# Side-chain requirements of a minibinder against a MIP18 family-like domain

The site on the MIP18 family-like domain-containing protein posed a mixed chemical problem. One helix set glutamates beside exposed leucines, while a neighbouring surface offered threonines, valine and lysines, so a binder had to accommodate both charge and nonpolar surface.

Target sequence: MSEEIAVDSQELGEKIVTVLKTIYDPEIPVDIYELGLIYDVFVNEENEVKILMTLTSPNCPVAESLPAEVEEKVKSLDLVSDAEVEITFDPPWTQDLMSEEAKLELGLL

Starting minibinder, 79 residues: PSPEELAMYQREYAFLKGIFRMLKRMLLPLYEAKVEAGAAGDKKGKKEAKKLKREIDAIERPKNMVLRMMREGVELMNQ

The binder's first helix ran from target Leu104 and Glu105 to Thr18 and Val19, and its second faced target Glu100, Glu101, Leu104 and Leu109. Each step tested one mutation against the baseline, the best design up to that point. All structures and binding changes were computed, with none measured experimentally.

## 1. K17R

Consider K17R, in the first helix, which was predicted to improve binding. Both lysine and arginine rested against target Glu105. Binder Lys24 gained packing on that glutamate, while Leu28 lost target Thr22. Arginine's broader charged group may have suited the acidic surface better, and the mutation entered the baseline.

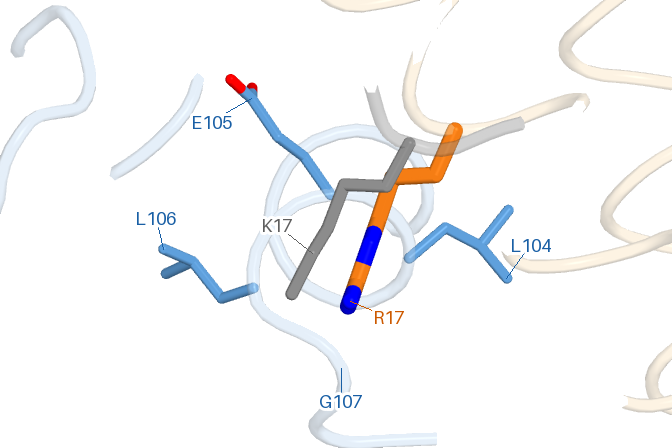
K17R near target Leu104, Glu105, Leu106 and Gly107, with the old side chain gray, the new orange and target residues blue. These views use one predicted model apiece and draw its polar contacts as dashes; only those that persist from model to model count as bonds in the text.

## 2. Y31D

The Y31D variant was modelled to bind worse and was dropped. In the first helix, tyrosine had covered target Thr18 and Lys21, whereas aspartate only grazed Thr18 and Thr22. Binder Leu28 regained target Thr22, but this apparently could not replace the ring's packing.

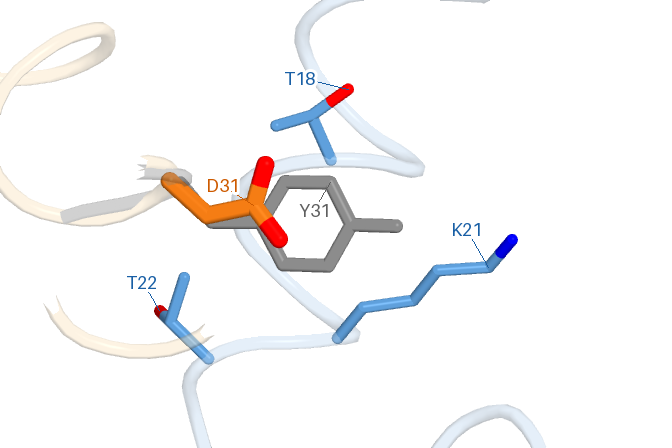
Y31D beside target Thr18, Lys21 and Thr22.

## 3. R21V

In summary, R21V was a predicted setback. This first-helix arginine had lain against target Glu105, forming a salt bridge and a hydrogen bond to its backbone. Valine, short and uncharged, made no lasting target contact, which probably explained the decline.

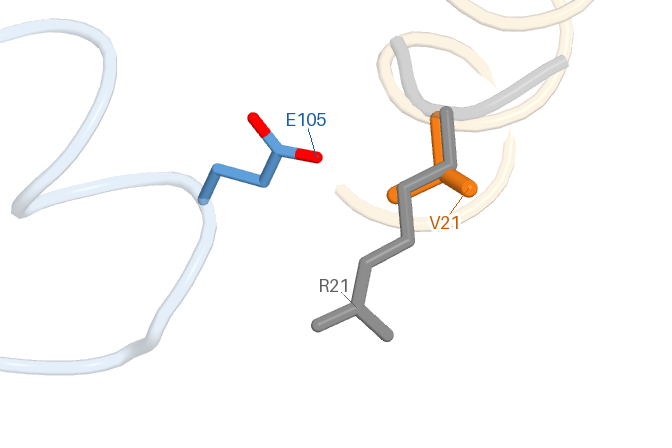
R21V beside target Glu105.

## 4. G38K

Under G38K, interaction with the target was expected to be disfavoured. The first-helix glycine had only brushed target Asp78. Lysine reached target Lys15, but brought two positive charges together, a likely penalty. Binder Tyr31 also lost contact with target Lys21.

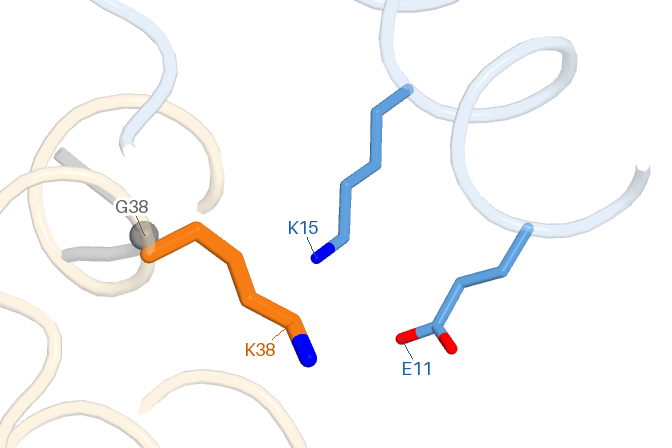
G38K with target Glu11 and Lys15.

## 5. L67K

The computed effect of L67K was unfavourable for binding. In the second helix, lysine preserved leucine's contacts with target Glu101 and Leu104 and added a salt bridge to Glu101. Binder Leu28 gained target Thr22, while Tyr31 lost target Lys21. Partly burying a charge may have cost more than the bridge returned.

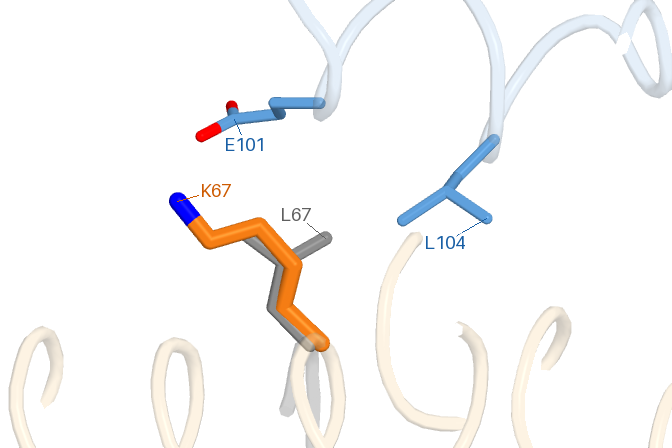
L67K against target Glu101 and Leu104.

## 6. L67S

Next came L67S, which was predicted to worsen binding greatly. Leucine had sat against target Glu101 and Leu104, but the serine variant could not be placed reliably on the target. A small polar side chain presumably supplied too little nonpolar surface.

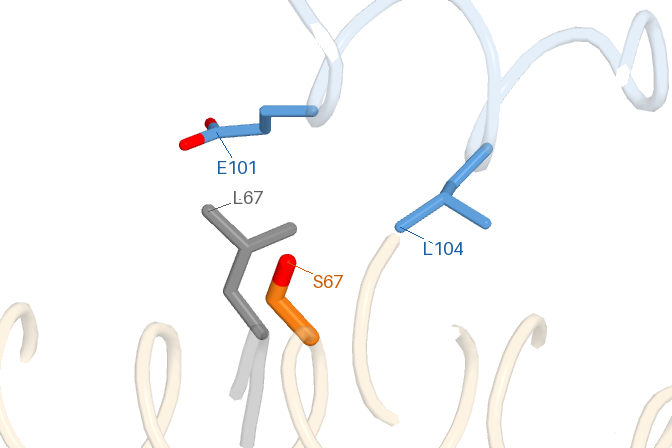
L67S with target Glu101 and Leu104.

## 7. R17E

The R17E variant was modelled to bind far worse and was discarded. Arginine had leaned on target Glu105; with glutamate, no dependable bound arrangement emerged. Repulsion between the two carboxylates was a plausible cause, consistent with both lysine and arginine being accommodated here.

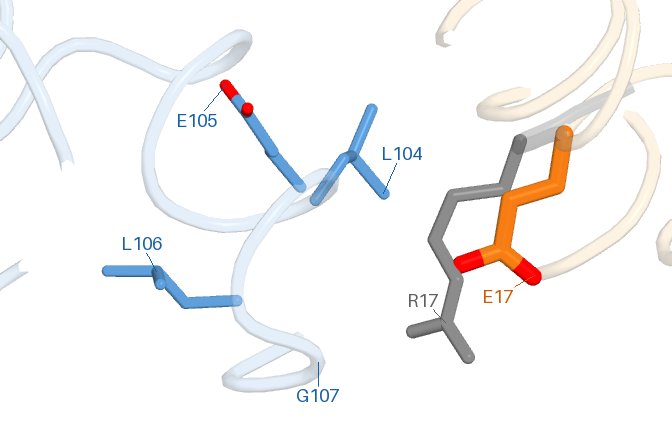
R17E near target Leu104, Glu105, Leu106 and Gly107.

## 8. G38Y

G38Y amounted to a predicted improvement and was carried forward. Where glycine had scarcely met target Asp78, tyrosine spread across Lys15, Thr18 and Leu77, and binder Leu28 recovered target Thr22. The neutral ring probably filled open space without the repulsion that lysine had introduced.

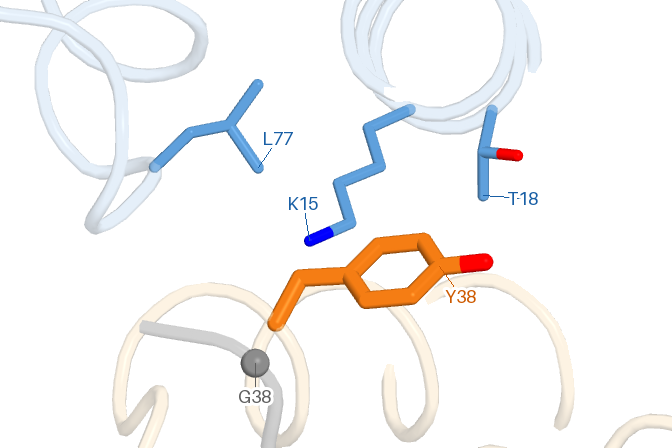
G38Y among target Lys15, Thr18 and Leu77.

## 9. L67F

With L67F, the interaction was expected to be strongly disfavoured. Phenylalanine retained target Glu101 and Leu104 and also reached Glu100, but binder Arg21 lost its salt bridge to target Glu105. The bulky ring may have shifted the binder, suggesting that shape mattered here alongside hydrophobicity.

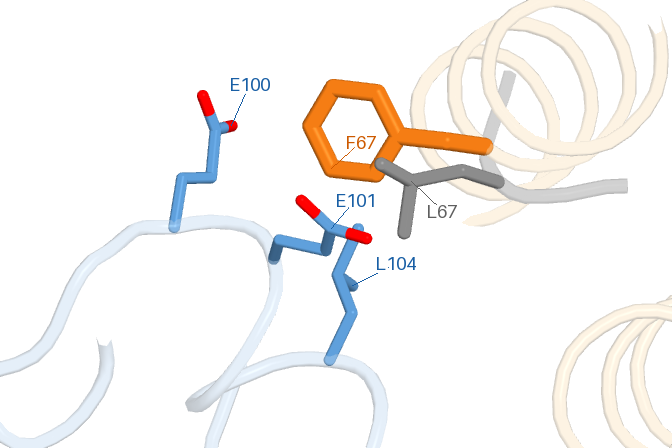
L67F against target Glu100, Glu101 and Leu104.

## 10. V35F

For V35F, the computed effect on binding was unfavourable. This first-helix valine had contacted target Thr18 and Val19; phenylalanine kept Val19 but exchanged Thr18 for Lys73 and Leu77. Binder Tyr38 lost target Leu77 and Leu28 lost target Thr22, so the larger residue may have crowded its neighbours.

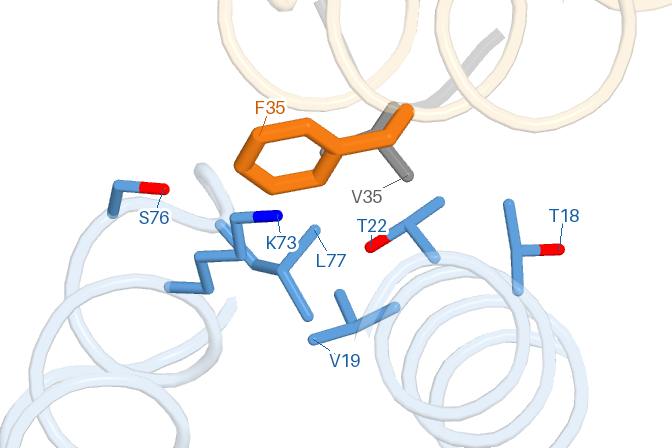
V35F amid target Thr18, Val19, Thr22, Lys73, Ser76 and Leu77.

## 11. K24H

Consider K24H, which sharply weakened predicted binding. The first-helix lysine had both packed against target Glu105 and paired with its charge. The histidine variant gave no trustworthy model of the complex, perhaps because a shorter, mostly neutral side chain could not sustain that pairing.

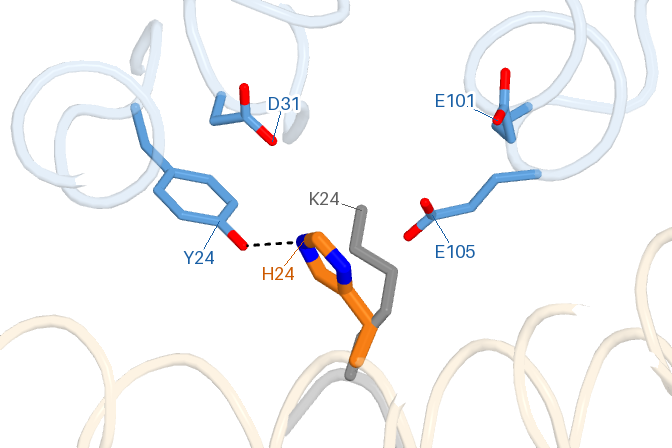
K24H with target Tyr24, Asp31, Glu101 and Glu105.

## 12. E32Y

The E32Y variant was expected to bind worse and was set aside. Glutamate and tyrosine both met target Thr22 from the first helix, although binder Leu28 lost its contact with that threonine. The ring found no new partner, and the contacts otherwise explained little.

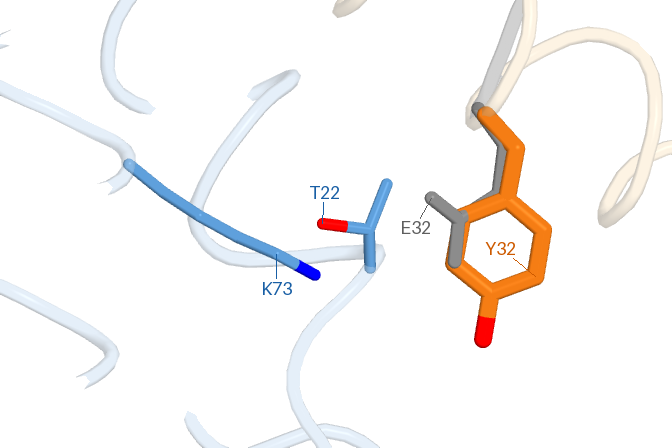
E32Y beside target Thr22 and Lys73.

## 13. R71N

Overall, R71N was a large predicted setback. This second-helix arginine had lain along target Glu100 in a salt bridge, whereas asparagine only skimmed Glu100 and Leu104. The bridge from binder Arg21 to target Glu105 also disappeared. Both reach and positive charge appeared to matter.

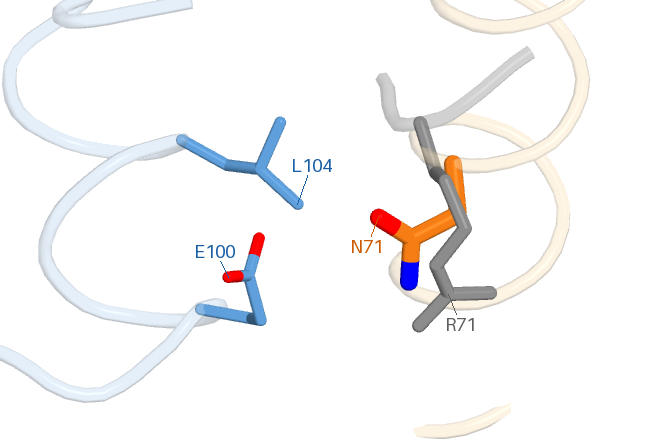
R71N near target Glu100 and Leu104.

## 14. R21K

Under R21K, binding was predicted to be disfavoured. Lysine hardly reached target Glu105, giving up arginine's packing, salt bridge and hydrogen bond, and binder Arg17 lost its packing there too. New links from binder Lys24 to target Asp31 and from Tyr38 to target Asp78 did not compensate. Together with R21V, this pointed to arginine's length and hydrogen-bonding geometry as well as its charge.

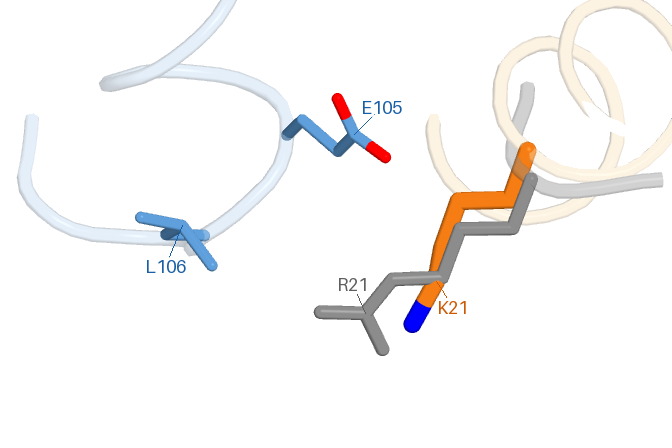
R21K beside target Glu105 and Leu106.

## 15. K34L

The computed effect of K34L was favourable for binding, and it joined the baseline. Both residues contacted target Thr18 from the first helix. Binder Tyr38 gained a backbone-to-backbone hydrogen bond with target Asp78, while Arg17 lost a hydrogen bond to the backbone of target Glu105. Leucine may have matched the threonine's methyl group better while removing a positive charge near target Lys15.

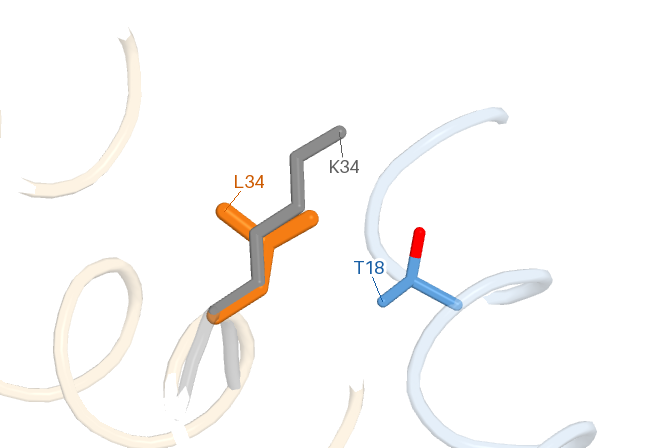
K34L against target Thr18.

## 16. L34N

Next came L34N, which worsened modelled binding. Leucine's packing on target Thr18 gave way to glancing contacts with Lys15 and Thr18. Binder Tyr38 lost target Thr18, Leu77 and Asp78, although binder Lys46 gained a salt bridge to Asp78. A nonpolar residue here probably helped seat the tyrosine one turn away.

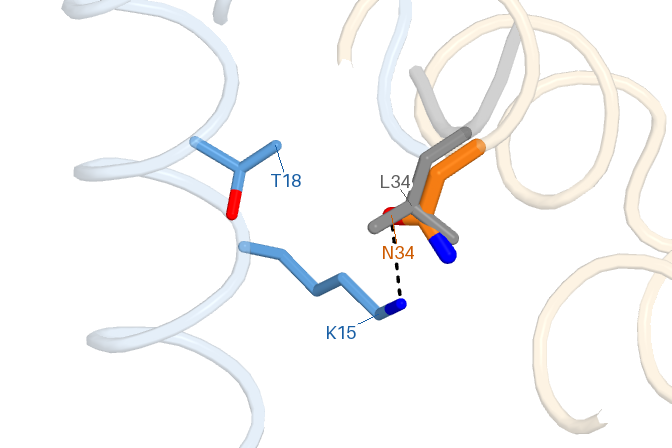
L34N near target Lys15 and Thr18.

## 17. L67E

The L67E variant was predicted to bind worse and was dropped. Glutamate still touched target Glu101, now placing like charges together, and lost leucine's contact with Leu104. Since lysine, serine and phenylalanine had also fared worse, this position seemed to prefer a medium-sized aliphatic side chain.

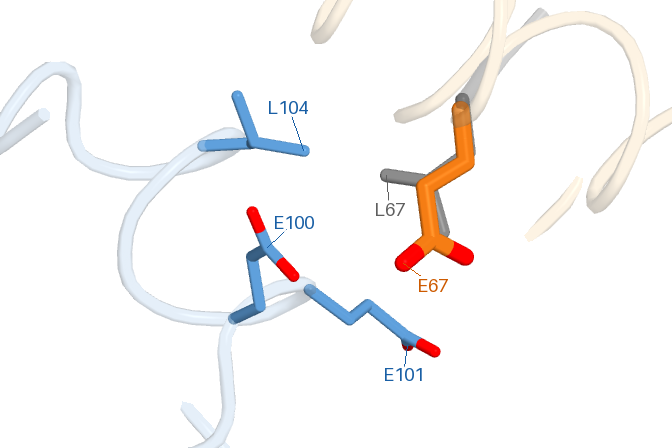
L67E with target Glu100, Glu101 and Leu104.

## The resulting design and the target's preferences

The best design combined K17R, K34L and G38Y. It was predicted to bind far better than the starting design, and its interface was modelled with confidence.

Final sequence: PSPEELAMYQREYAFLRGIFRMLKRMLLPLYEALVEAYAAGDKKGKKEAKKLKREIDAIERPKNMVLRMMREGVELMNQ

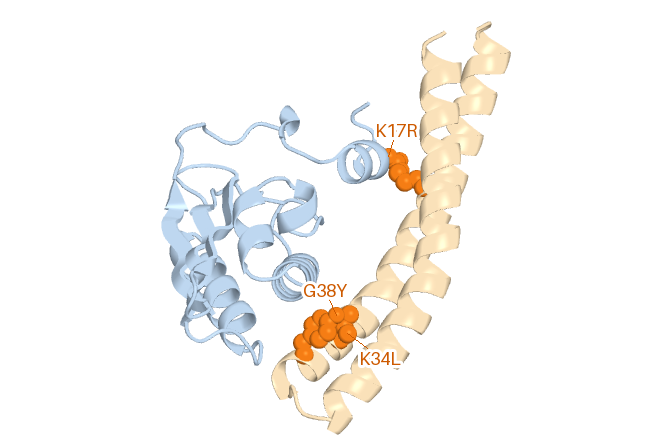
The final complex, with the target pale blue, the binder pale orange and the side chains that differ from the start as orange spheres.

Opposite the target's acidic helix, the predictions favoured long, positively charged side chains: binder Arg17, Arg21 and Lys24 around target Glu105, and Arg71 at target Glu100. Against target Glu101 and Leu104, they preferred leucine at binder position 67. Binder Tyr13, Phe20, Lys63, Met70 and Val74 also contacted this region but were not varied.

Around target Thr18, the predictions favoured uncharged packing, with aromatic rings at binder positions 31 and 38, leucine at 34 and compact valine at 35. They argued against placing like charges near target Lys15, Glu101 or Glu105, shortening the basic side chains that reached the glutamates, and introducing aromatic bulk at binder positions 32, 35 or 67.